# Fitting a minibinder to a fish CARD domain

How does a small helical protein hold on to a surface that offers so little grease? This site, on a CARD domain-containing protein from teleost fish, mixed arginines, acids and amides with a few nonpolar side chains. Covering such polar groups costs them their water, and a binder has to offer something in return.

The target sequence: MADKQLATVRAQFVNRVTKPVLKQLLDDLLEDRVLNDEEQETVVQENSMRADQARSLIDMVRRKGPTASEKLLSRLKERDPGLFDQLGLRSDPQPAQPV

The starting design, a 92-residue minibinder: SLYERVKEAYEGPLREEIRRNPKLRKSVNGQLEDIRLLIEQGMIFTEEGRQIVENFLSELEEMIEEKSRRELRRRVEELMREAEREERRRRQ

Predicted structure:
């Protein structure tokens, strides 16, 4: 599930995501209605450092559940496909499980 | 536990500064949570895990006094060397 995927890669996401990509993700998640204006302000205003903003964002989205988390994964793949690949997320449909 | 050793290495040098700066405490707690996950995933001893810890230390150093920065880095580096030796013995 996408929220568990985000939990698994939390440290790597926080370490690698850039501030410009974070700003793009915040805008995308507002557009997708994953975050509201108050939540976006929380991420930005309560955290001055890039890494703390990244922690606030990923934790807030994870807590919203798998659908919200899928939207973050999708937007991350769009905004920074290199990072998405480095995290090993691949966002592919689950392959048919072998028998 | 390794996590408790890392927590001591972070919090010991920063005790007084954390008391004075709630944002520093938040940053320290955030980094410790990330490090806990790296330990659970067996990534803490990898080159990637070491790079992550290095990057996090560098970010904290912007928020703390020079004396505390040097002490924190020394303790974390010593701890990581010890932990890596322990992991090698467990695998061998």
């Amino acid at each position: 599930m996408a929220d568990k995927q985000l939990a698994t890669v939390r440290a790597q996401f926080v370490n690698r995501v850039t501030k410009p990509v974070l700003k793009q993700l915040l805008d995308d998640l507002l557009e997708d209605r994953v975050l509201n204006d108050e939540e976006q302000e929380t991420v930005v205003q309560e955290n001055s450092m890039r890494a703390d903003q990244a922690r606030s964002l990923i934790d807030m989205v994870r807590r919203k559940g798998p659908t919200a988390s899928e939207k973050l994964l999708s937007r991350l793949k769009e905004r920074d496909p290199g990072l998405f690949d480095q995290l090993g997320l691949r966002s592919d449909p689950q392959p048919a499980q072998p028998v | 536990s390794l996590y408790e050793r890392v927590k001591e290495a972070y919090e010991g040098p920063l005790r007084e500064e954390i008391r004075r700066n709630p944002k520093l405490r938040k940053s320290v707690n955030g980094q410790l949570e990330d490090i806990r996950l790296l330990i659970e995933q067996g990534m803490i001893f990898t080159e990637e895990g070491r790079q992550i810890v290095e990057n996090f230390l560098s970010e904290l150093e912007e928020m703390i006094e020079e004396k505390s920065r040097r002490e924190l880095r020394r303790r974390v580096e010593e701890l990581m060397r010890e932990a890596e030796r322990e992991e090698r013995r467990r695998r061998q």

All structures were computer models, and the effects on binding were predicted from their interfaces, never measured. The binder's second and third helices faced the site. Each variant carried one binder mutation and was compared with the parent sequence, the best design up to that point.

## 1. V76L

With V76L, predicted affinity fell sharply. V76, in the binder's fourth helix, had no consistent contact with the target, and the leucine variant could not be placed reliably. The contacts offered no explanation, though a larger side chain may have disturbed the binder's own packing.

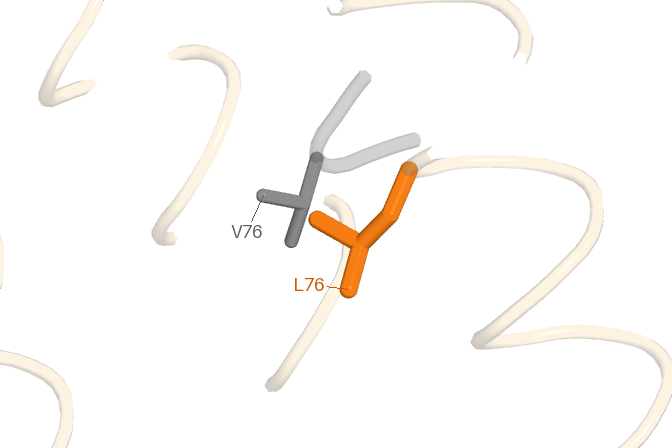
V76L, with no target residue near enough to draw; close-ups show the old side chain in gray, the new one in orange and target residues in blue. Dashes in these pictures mark polar contacts in a single prediction; the text counts only contacts that most of the models share.

## 2. D34G

D34G scored far below the parent sequence. In the second helix, D34 had formed salt bridges with the target's R10 and R55 and rested against its A11. With glycine, no dependable binding mode emerged. Losing the carboxylate probably left the arginines without their shared partner, and glycine also tends to loosen a helix.

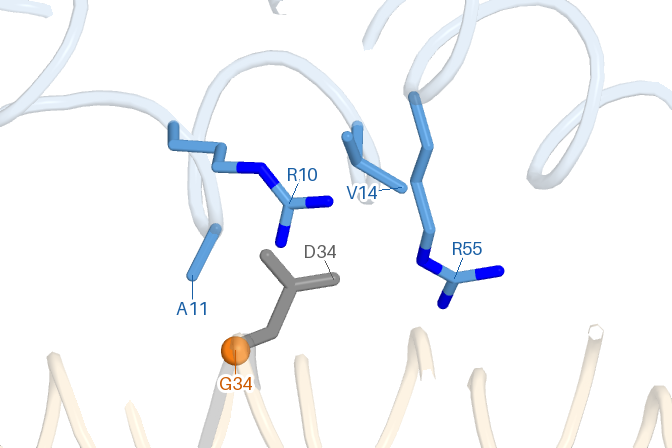
D34G, laid onto the earlier design's pose, with target R10, A11, V14 and R55.

## 3. I52M

I52M was predicted to bind much more tightly. Isoleucine, in the third helix, had lain against the target's Q12 and N15. Methionine kept that footing, reached A11 as well, and gained a backbone hydrogen bond with N15. Its longer, unbranched chain presumably followed the surface better. Binder K26 lost its salt bridge to target E46, and binder E33 its packing against target R10, but the variant became the parent sequence.

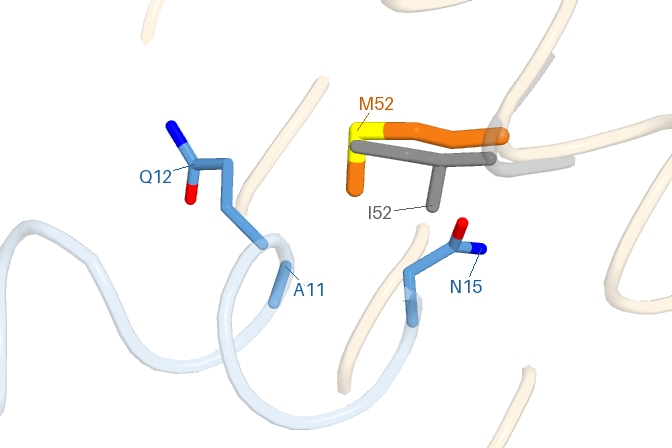
I52M with target A11, Q12 and N15.

## 4. F56M

After F56M, predicted affinity rose. The phenylalanine, a turn further along the third helix, had covered target V14 and N15, whereas methionine only grazed N15. Binder E33 also came close to target D59, a like charge. These contacts did not account for the gain; perhaps a flexible chain let the helix settle more easily than a rigid ring did. F56M was carried forward alongside I52M.

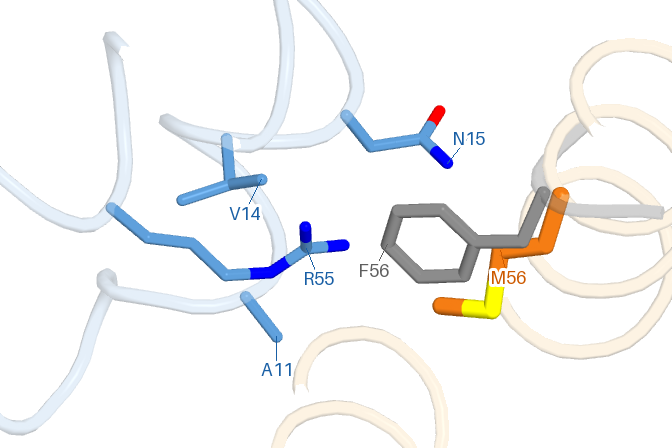
F56M with target A11, V14, N15 and R55.

## 5. G30Q

G30Q was predicted to bind far more weakly. G30, in the second helix, had hydrogen-bonded through its backbone to target R55, and the glutamine variant gave no trustworthy complex. Glycine lets a partner come right up to the main chain, so a side chain here probably got in the way.

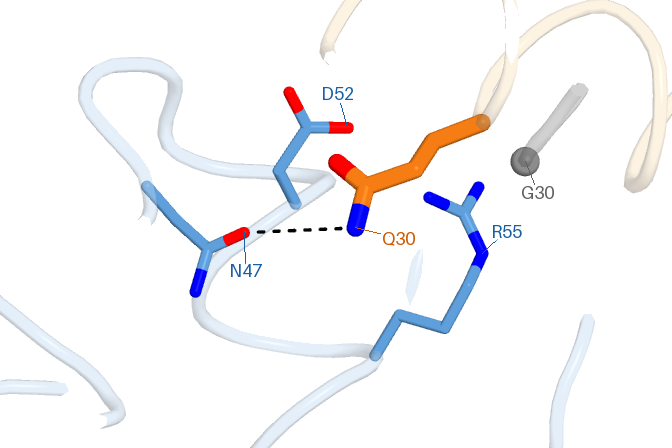
G30Q with target N47, D52 and R55.

## 6. Q31I

Q31I left predicted affinity essentially unchanged. Glutamine and isoleucine alike only brushed target R55 from the second helix, suggesting that the amide contributed little. Binder E59 picked up packing against target M49 and R50 to no evident benefit, and the parent sequence stayed.

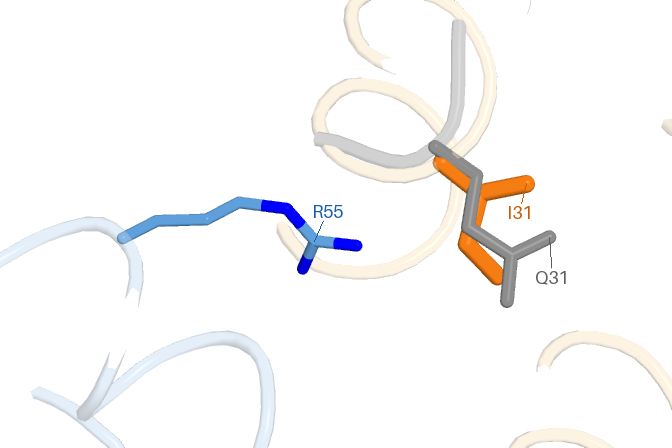
Q31I with target R55.

## 7. K26L

K26L scored below the parent sequence. From the second helix, lysine had reached a target loop, hydrogen-bonding to N47 and the backbone of E46. Leucine, with no donor on its side chain, merely skimmed target E46 and D52. Binder E59 gained contact with target M49, but binder M52 lost its backbone hydrogen bond with N15. This polar, acidic corner apparently suited an amine better than a hydrocarbon.

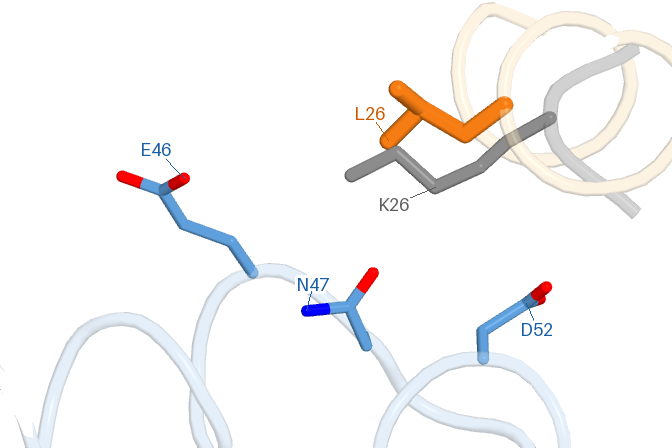
K26L with target E46, N47 and D52.

## 8. E59F

With E59F, predicted affinity dropped steeply. The glutamate, in the third helix, had formed a salt bridge with target R50, and the phenylalanine variant had no well-defined placement. The lost charge was a likely cause, although the ring's bulk could have contributed.

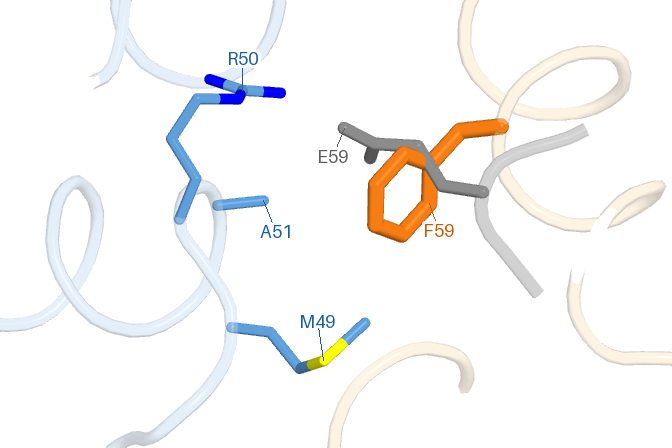
E59F with target M49, R50 and A51.

## 9. D34A

D34A was predicted to bind much more weakly. The salt bridges to target R10 and R55 were again removed, and again no reliable complex formed in the model. Alanine is comfortable in a helix, so glycine's flexibility could hardly be the whole explanation for D34G. Both results pointed to the missing carboxylate.

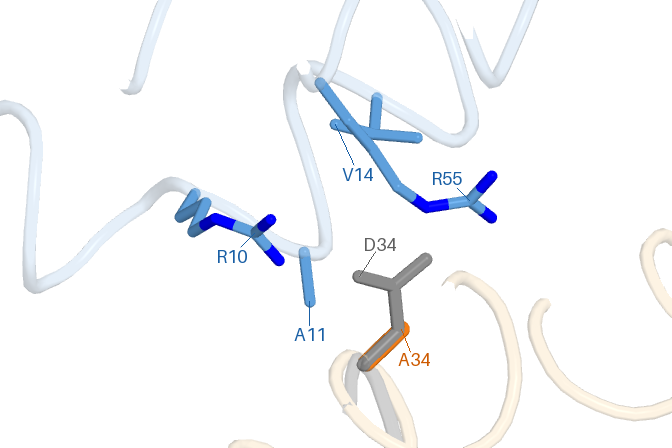
D34A, laid onto the earlier design's pose, with target R10, A11, V14 and R55.

## 10. M52T

M52T scored far below the parent sequence. Methionine had spanned target A11, Q12 and N15, while threonine left the binding mode uncertain. Being short, branched and polar, it probably could not cover that stretch. The order of methionine, then isoleucine, then threonine suggested that reach and nonpolar surface both mattered.

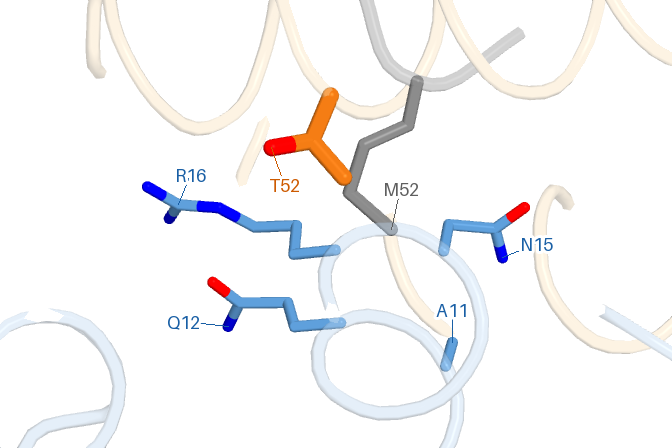
M52T with target A11, Q12, N15 and R16.

## 11. K26Q

K26Q brought a large fall in predicted affinity. Glutamine kept the hydrogen bond to target N47 but lost the one to the E46 backbone, and binder M52 lost its backbone bond with target N15. Since leucine had also done worse, lysine's charge and reach seemed to matter more than the N47 bond alone. The contacts did not explain why glutamine cost more than leucine.

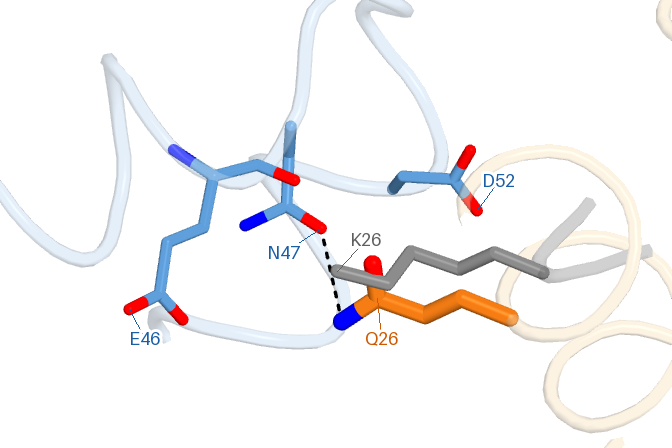
K26Q with target E46, N47 and D52.

## 12. Q31K

Q31K was predicted to bind far more weakly. Where glutamine had lightly touched target R55, lysine set a positive charge beside it. Binder M52 lost its contact with A11 and its backbone bond with N15, and neither closer packing of binder M56 on N15 nor the separation of binder E33 from target D59 compensated. Neutral isoleucine had been tolerated, so repulsion was the likely culprit.

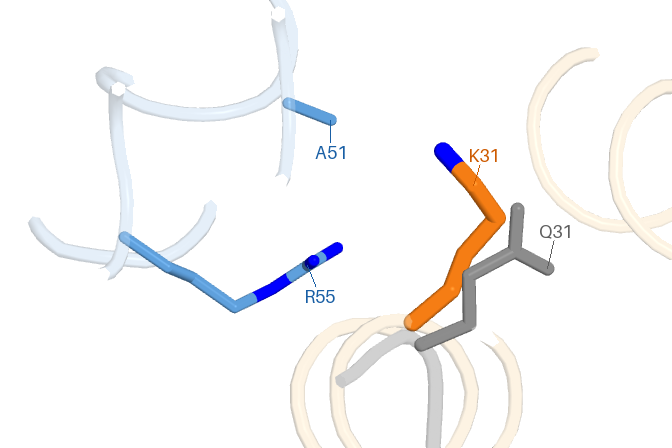
Q31K with target A51 and R55.

## 13. E59L

E59L scored well below the parent sequence, a large loss. Leucine gave up the salt bridge to target R50 and made only glancing contact with target M49 and A51. Binder M52's backbone bond with N15 disappeared, as did the like-charge approach of binder E33 to target D59. With both leucine and phenylalanine faring badly, the acid appeared to be what counted.

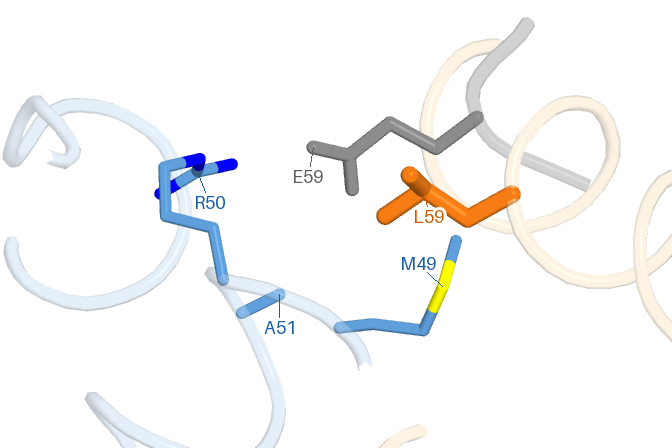
E59L with target M49, R50 and A51.

## 14. K23V

With K23V, predicted affinity rose. Lysine, in the second helix, had scarcely reached target S48, whereas valine settled against the neighboring M49. A charge with no partner had been exchanged for a compact hydrocarbon, which plausibly helped bury that loop methionine. The mutation joined I52M and F56M in the parent sequence.

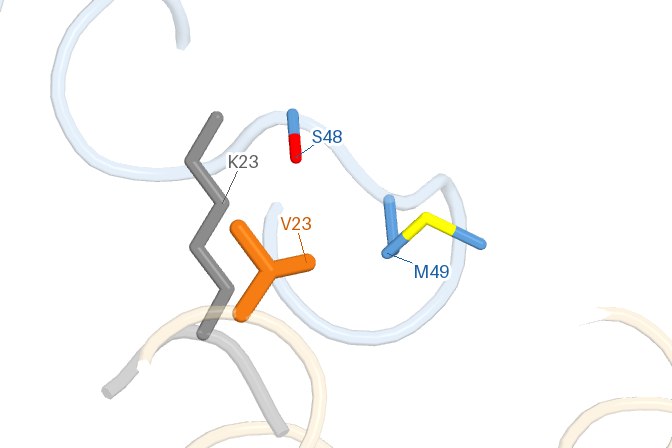
K23V with target S48 and M49.

## 15. L37N

L37N scored about level with the parent sequence. By now this second-helix leucine made only faint contact with target A7, R10 and A11, and asparagine stayed just as loosely beside R10 and A11. Binder D34 regained packing against A11. The position seemed too lightly engaged for polarity to matter, and leucine was retained.

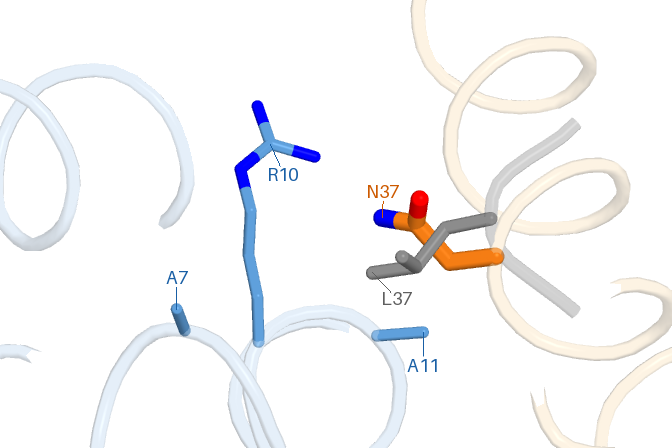
L37N with target A7, R10 and A11.

## 16. G30R

After G30R, predicted affinity fell a long way. Glycine's backbone hydrogen bond to target R55 gave way to a complex that could not be modelled with any certainty. Arginine might have repelled R55, but neutral glutamine had been very costly too, making lack of room the simpler inference.

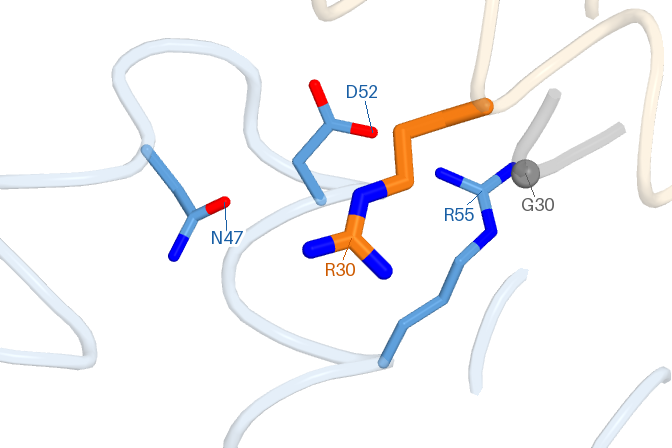
G30R with target N47, D52 and R55.

## 17. Q41E

Q41E was predicted to bind much more weakly. Glutamine, late in the second helix, had hydrogen-bonded to the backbone of target T8, which glutamate hardly reached. Binder L38 lost its packing against target A11, while binder D34 gained contact there. The side chains are nearly identical in shape, but a carboxylate cannot donate to a backbone carbonyl, which probably explained the loss.

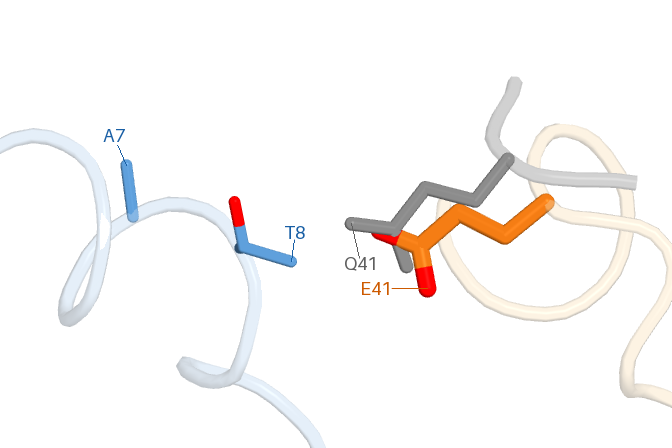
Q41E with target A7 and T8.

## What this target asks of a binder

The best design combined I52M, F56M and K23V. It scored far above the starting design, and its interface was modelled with confidence.

The final sequence: SLYERVKEAYEGPLREEIRRNPVLRKSVNGQLEDIRLLIEQGMIFTEEGRQMVENMLSELEEMIEEKSRRELRRRVEELMREAEREERRRRQ

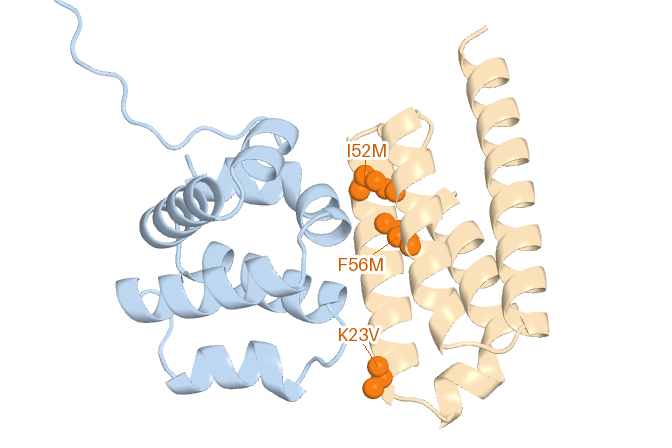
The final complex, with the target in pale blue, the binder in pale orange and the side chains that differ from the start as orange spheres.

The predictions favored acids facing the target's arginines: binder D34 against R10 and R55, and binder E59 against R50. They favored glycine at binder position 30, where R55 met the backbone, along with lysine at 26 for the target's E46 and N47 and glutamine at 41 for its T8 backbone.

Among nonpolar side chains, they favored methionine at binder position 52 across target A11, Q12 and N15, valine at 23 against target M49, and methionine over phenylalanine at 56, for reasons that remained unclear. Binder S27, E33, L38, M43, N55 and M63 also touched the target in the final model, but were never mutated. Binder positions 31 and 37 each tolerated a neutral replacement.

The changes to avoid, on these predictions, were removing the acid at binder position 34 or 59, adding bulk at 30, replacing the lysine at 26, putting a positive charge at 31 or a negative one at 41, and placing a short polar residue at 52. Even V76, away from the interface, was best left alone.